Interviewer: The target is the bacterial cold shock-like protein CspG: MTGTIVRKRDNGYGFIKPDDGGKDVFFHAQSLVEVAFDDLQEGEKVTFDVEQGPKGPAAANVRRA

The starting minibinder is: SLAEVRRFLGSRYLTRRVKNGIRRVARLMESGASGYRIPRALRRLHRIIMRRMRQTSDPRELRQLERLKMAAVYLAVEVDRELMAAEAQ

Here is the predicted structure of the unmutated complex.
Amino acid sequence: MTGTIVRKRDNGYGFIKPDDGGKDVFFHAQSLVEVAFDDLQEGEKVTFDVEQGPKGPAAANVRRA
Amino acid sequence: SLAEVRRFLGSRYLTRRVKNGIRRVARLMESGASGYRIPRALRRLHRIIMRRMRQTSDPRELRQLERLKMAAVYLAVEVDRELMAAEAQ
């Protein structure tokens, strides 16, 4: 999937708005691949997978598009 | 949840400064604070936890700090989801 970083917080999490117009998806910094959390900016395009976790849907394998 | 974070007030391995950070978050949530006050307090708690993790060499304290850090992140996500839902209305 592709989407845009819409929120990024100093304590290591953020949200992605999917390009298909779905609900925003949570991601943790540990889900980033080949990019540092501090280097991602709000507004950047990313690719990601959605996984179902015990706390609801979360993004996995988050990369710059 | 707040309950998961509050359980760390009972830990014998965490410092008073870390526990005071938890208490600040709990007070704001129990008082019904709105807007970004709770997320700000959670970011402050995160910074306190990270600073203490760099200072301590006690592996029992480190394990407690790691667990608290993750519980606080999940609480912050819950709070942010609620704020985002309110903004969408």

Designer: Every structure and binding effect here is computed from modelled interfaces rather than measured.

Interviewer: The first candidate is Met70Leu, in the binder's fourth helix. The starting design has no reliable pose, so Met70 has no assignable contacts. How should it rank?

Designer: Level with the start in predicted binding. The pose remains uncertain, and Met70 stays.

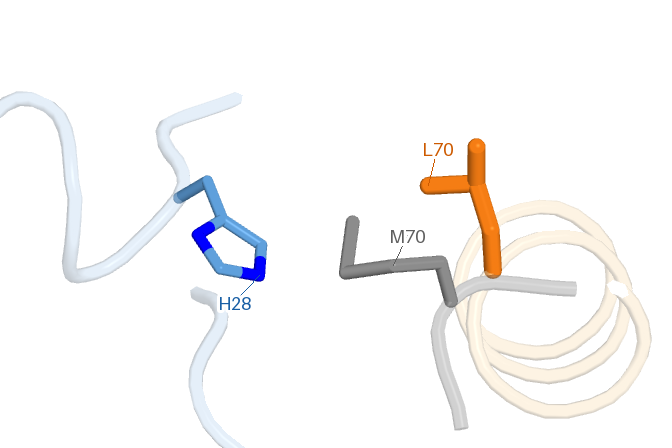
Met70Leu near target His28, with the old side chain gray, the new one orange and target residues blue. In every panel, a dashed line is a polar contact in that particular model; the text follows the consensus of the predictions, so the two can differ.

Interviewer: Does Asp80Ile, on the same helix, do anything to binding?

Designer: Yes, it is predicted to weaken it. A charge gives way to a branched hydrocarbon, but without a trustworthy pose I can't say what is lost.

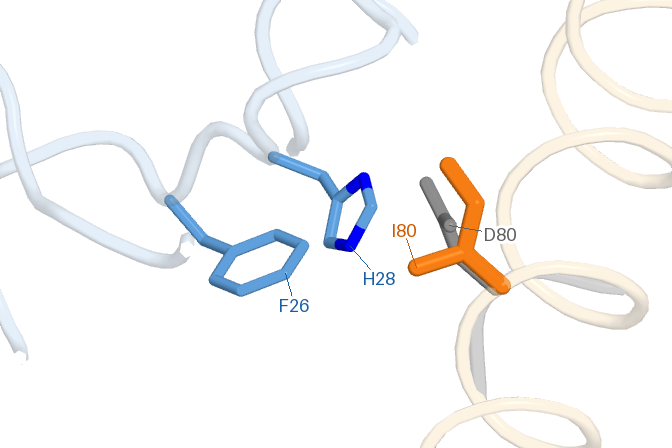
Asp80Ile with target Phe26 and His28, the old binder laid onto the new pose.

Interviewer: Would Val73Ser, also in helix four, be an upgrade?

Designer: No, a predicted downgrade. The pose is still unresolved, though losing valine's nonpolar surface may matter.

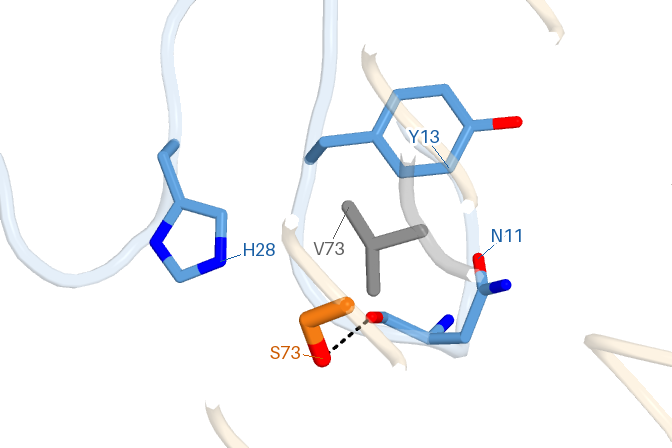
Val73Ser with target Asn11, Tyr13 and His28.

Interviewer: Would you keep Val77His, one turn along, or drop it?

Designer: Either way; predicted binding hardly shifts. The larger, more polar ring yields no dependable pose, so the start remains the current lead.

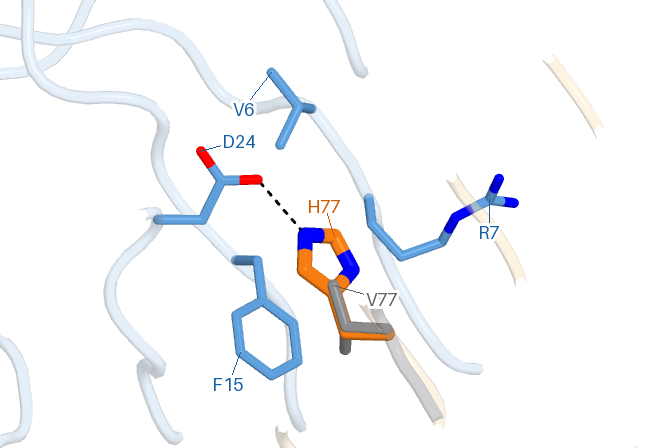
Val77His with target Val6, Arg7, Phe15 and Asp24, the old binder laid onto the new pose.

Interviewer: Where does Asp80Asn rank?

Designer: Below the current lead in the predictions, again without a settled pose. Asparagine keeps roughly aspartate's shape, so this and the isoleucine result suggest the negative charge matters.

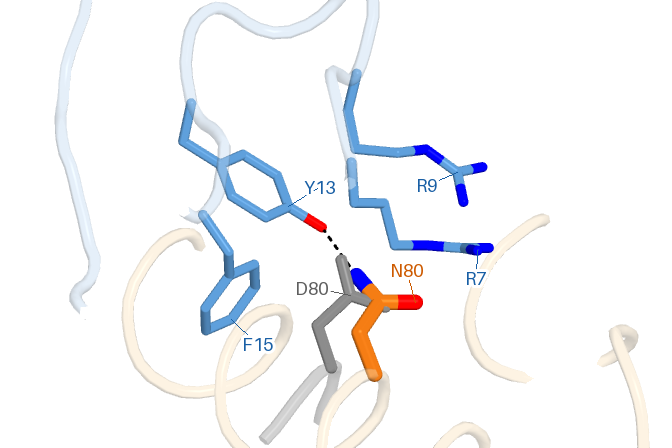
Asp80Asn with target Arg7, Arg9, Tyr13 and Phe15.

Interviewer: Does Val77Ala change binding at all?

Designer: Yes, it strengthens predicted binding and becomes the current lead. A confident pose appears, with Ala77 against target Tyr13 and Phe26. A lone methyl probably lets the helix approach those rings more closely than valine or histidine allows.

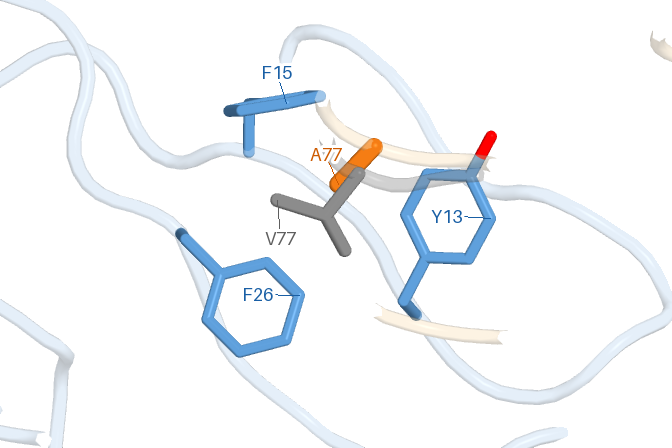
Val77Ala with target Tyr13, Phe15 and Phe26.

Interviewer: Glu4, in the binder's first helix, forms a salt bridge with target Lys55. Would Glu4Asp be an upgrade?

Designer: No, more of a wash in the predictions, so Glu4 stays. Aspartate keeps the bridge, suggesting either acid can reach the flexible lysine. Binder Arg43 loses contact with target Asn11 at no evident cost.

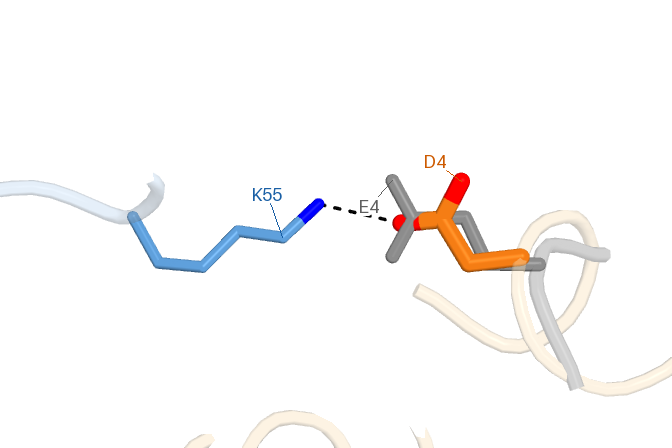
Glu4Asp with target Lys55.

Interviewer: Binder Tyr74 rests against target Phe26, Pro54 and Lys55. Keep or drop Tyr74Lys?

Designer: Drop it; predicted binding suffers badly. The pose becomes unreliable. Lysine probably can't replace the ring's broad packing surface, and it brings a positive charge near target Lys55.

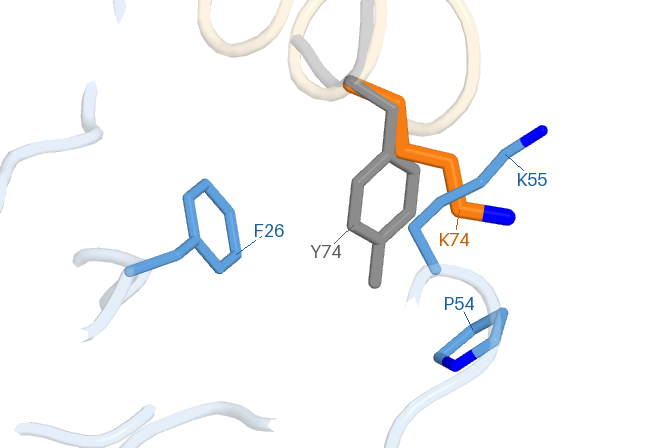
Tyr74Lys with target Phe26, Pro54 and Lys55, the variant laid onto the earlier design's pose.

Interviewer: Binder Val73 nestles among target Tyr13, Phe26 and His28. How does Val73Thr rank?

Designer: Below the current lead, as modelled, and the pose loses its certainty. Threonine is nearly valine's shape, with a hydroxyl replacing one methyl. Together with serine, it suggests this aromatic patch prefers a nonpolar partner.

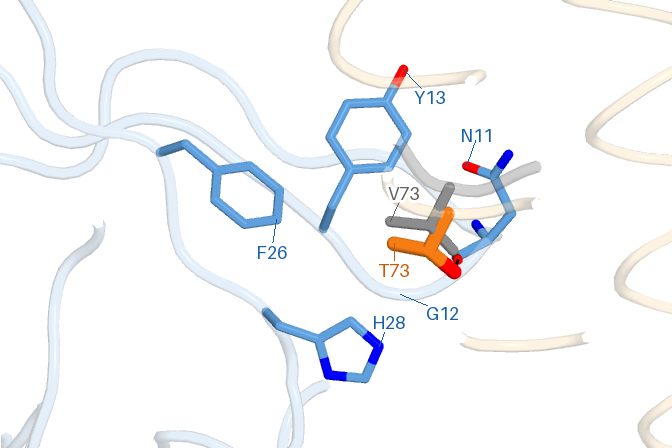
Val73Thr with target Asn11, Gly12, Tyr13, Phe26 and His28.

Interviewer: His46, in the binder's third helix, lies against target Asn11. Does His46Leu affect binding?

Designer: Yes, it sharply weakens predicted binding, and no reliable pose remains. A flat, polar ring may suit that loop's amide better than a branched hydrocarbon does.

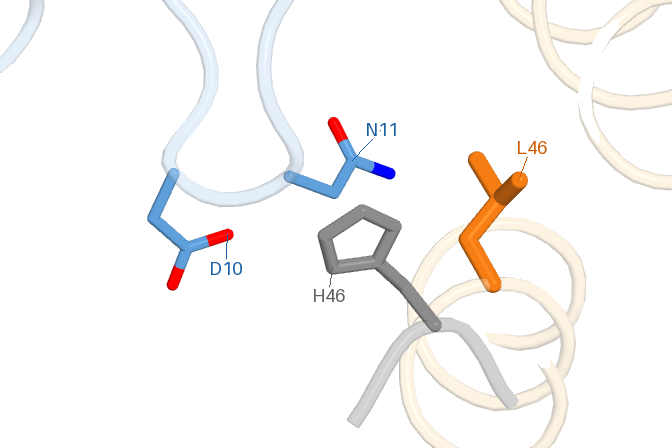
His46Leu with target Asp10 and Asn11.

Interviewer: Met29, in the binder's second helix, has no steady contact with the target. Would Met29Phe be an upgrade?

Designer: Yes, a predicted upgrade, carried forward alongside Ala77. Phenylalanine makes no lasting target contact either, so the interface doesn't explain the gain. It might improve packing within the binder.

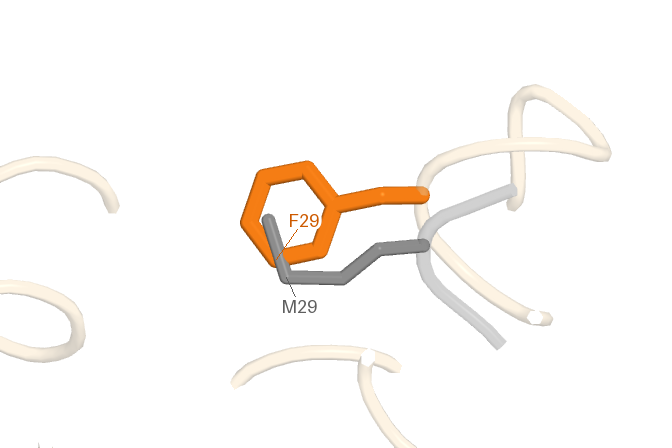
Met29Phe, with no target residue close enough to draw.

Interviewer: Binder Tyr74 still meets target Phe26, Pro54 and Lys55, while binder Met84 covers target Arg7 and Phe15. Keep or drop Tyr74Arg/Met84Tyr?

Designer: Drop it; predicted binding falls steeply. The pose is uncertain again. Arginine may repeat lysine's problem at 74, and tyrosine may fit less readily than flexible methionine at 84, but their effects can't be separated.

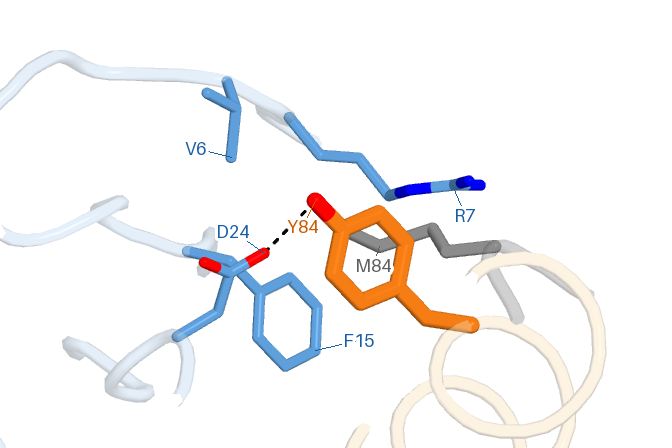
Met84Tyr with target Val6, Arg7, Phe15 and Asp24.

Interviewer: Neither Ser31, in the binder's second helix, nor Pro39, in its third, touches the target consistently. Where does Ser31Lys/Pro39Leu rank?

Designer: Far above the current lead in predicted binding, so both substitutions carry forward. Lys31 has no steady target contact, and Leu39 only grazes target Tyr13, which hardly explains so large a gain. Lysine and leucine generally favor helices more than serine and proline, so the fold may be steadier, but neither earns individual credit.

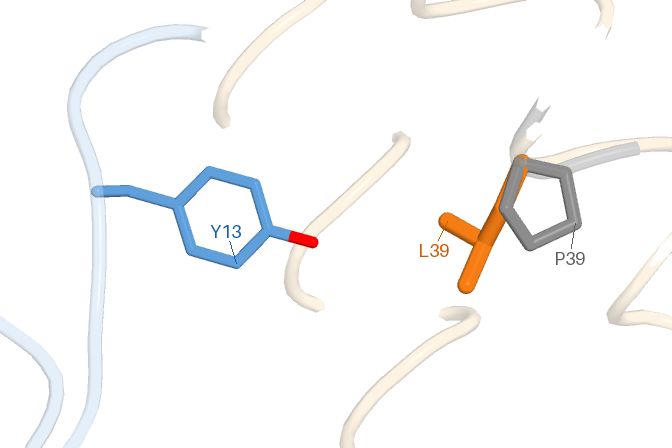
Pro39Leu with target Tyr13.

Interviewer: Binder His46 still sits against target Asn11. Does His46Tyr do anything to binding?

Designer: Yes, it is predicted to weaken it, although tyrosine keeps that contact. Since leucine also loses, histidine's combination of compact shape and polar nitrogens may be what suits this loop.

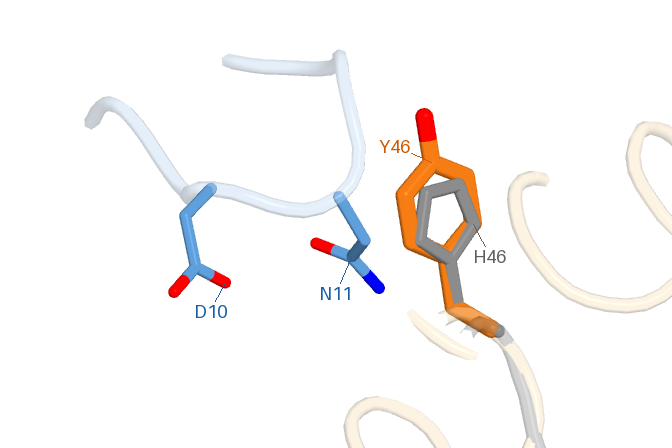
His46Tyr with target Asp10 and Asn11.

Interviewer: Binder Glu66 brushes target Gln30, while binder Arg81 lies on target Phe15 and hydrogen-bonds to the backbone of target Asp24. Would Glu66Arg/Arg81Asn be an upgrade?

Designer: No, a large predicted downgrade. Arg66 has no steady contact, and Asn81 keeps Phe15 but loses the hydrogen bond. Binder Asp80 gains contact with target Phe15, while binder Tyr74 leaves target Pro54. Asparagine is probably too short to reach that backbone, though either substitution could be responsible for the decline.

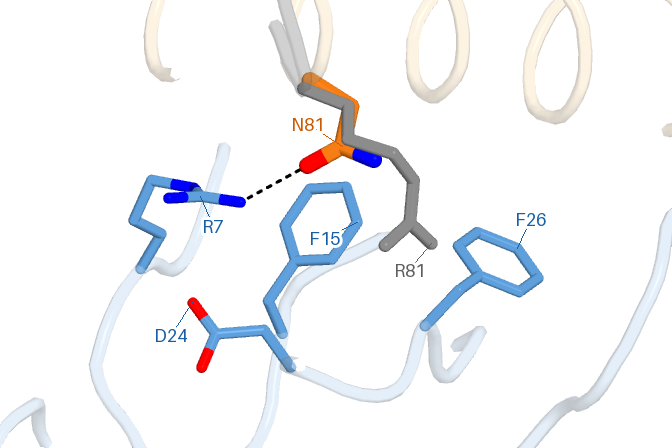
Arg81Asn with target Arg7, Phe15, Asp24 and Phe26.

Interviewer: Binder Met70 leans on target His28, and binder Tyr74 on target Phe26, Pro54 and Lys55. Keep or drop Met70Arg/Tyr74Trp?

Designer: Drop it; predicted binding suffers greatly. Arg70 doesn't hold on to His28, and Trp74 keeps Phe26 and Lys55 but loses Pro54. The charge at 70, the larger ring at 74, or both may disturb the fit.

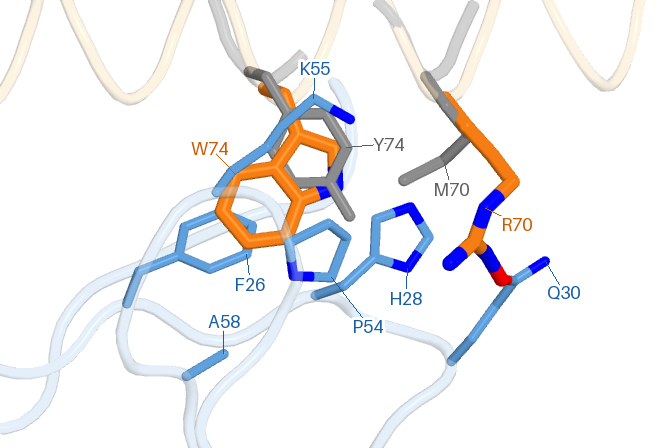
Met70Arg/Tyr74Trp with target Phe26, His28, Gln30, Pro54, Lys55 and Ala58.

Interviewer: Which design is best overall?

Designer: Met29Phe/Ser31Lys/Pro39Leu/Val77Ala, which has a confident modelled interface and far better predicted binding than the start: SLAEVRRFLGSRYLTRRVKNGIRRVARLFEKGASGYRILRALRRLHRIIMRRMRQTSDPRELRQLERLKMAAVYLAAEVDRELMAAEAQ

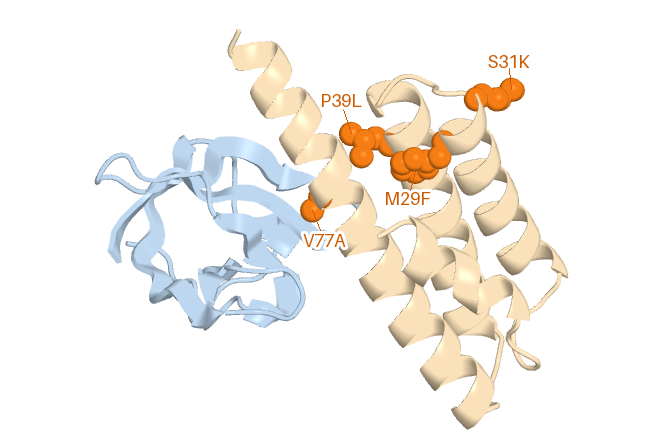
The final complex, with the target pale blue, the binder pale orange and side chains that differ from the start as orange spheres.

Interviewer: What does this target want from a binder?

Designer: The predictions favor a helix laid across the target's aromatic face. They favor tiny Ala77 and nonpolar Val73 against target Tyr13 and Phe26, and Tyr74 spanning target Phe26, Pro54 and Lys55. Binder Ala76 adds packing and a backbone hydrogen bond to target Tyr13, while flexible Met70 and Met84 cover target His28 and Phe15, respectively.

Around that core, binder Asp80 forms a salt bridge with target Arg9 and hydrogen-bonds to target Tyr13, which may explain why neutral replacements fare worse. Binder Glu4 and Glu87 pair with target Lys55 and Arg7, long Arg81 reaches the backbone of target Asp24, and His46 meets target Asn11. Away from the main contacts, the predictions favor Phe29 and the Lys31/Leu39 pair, possibly for the fold's sake.

They argue against bulk at 77, hydroxyls at 73, lysine at 74, removing the charge at 80, and leucine or tyrosine at 46. Warnings about arginine at 66, 70 or 74, tryptophan at 74, asparagine at 81 and tyrosine at 84 are less certain, because each appears only in a pair.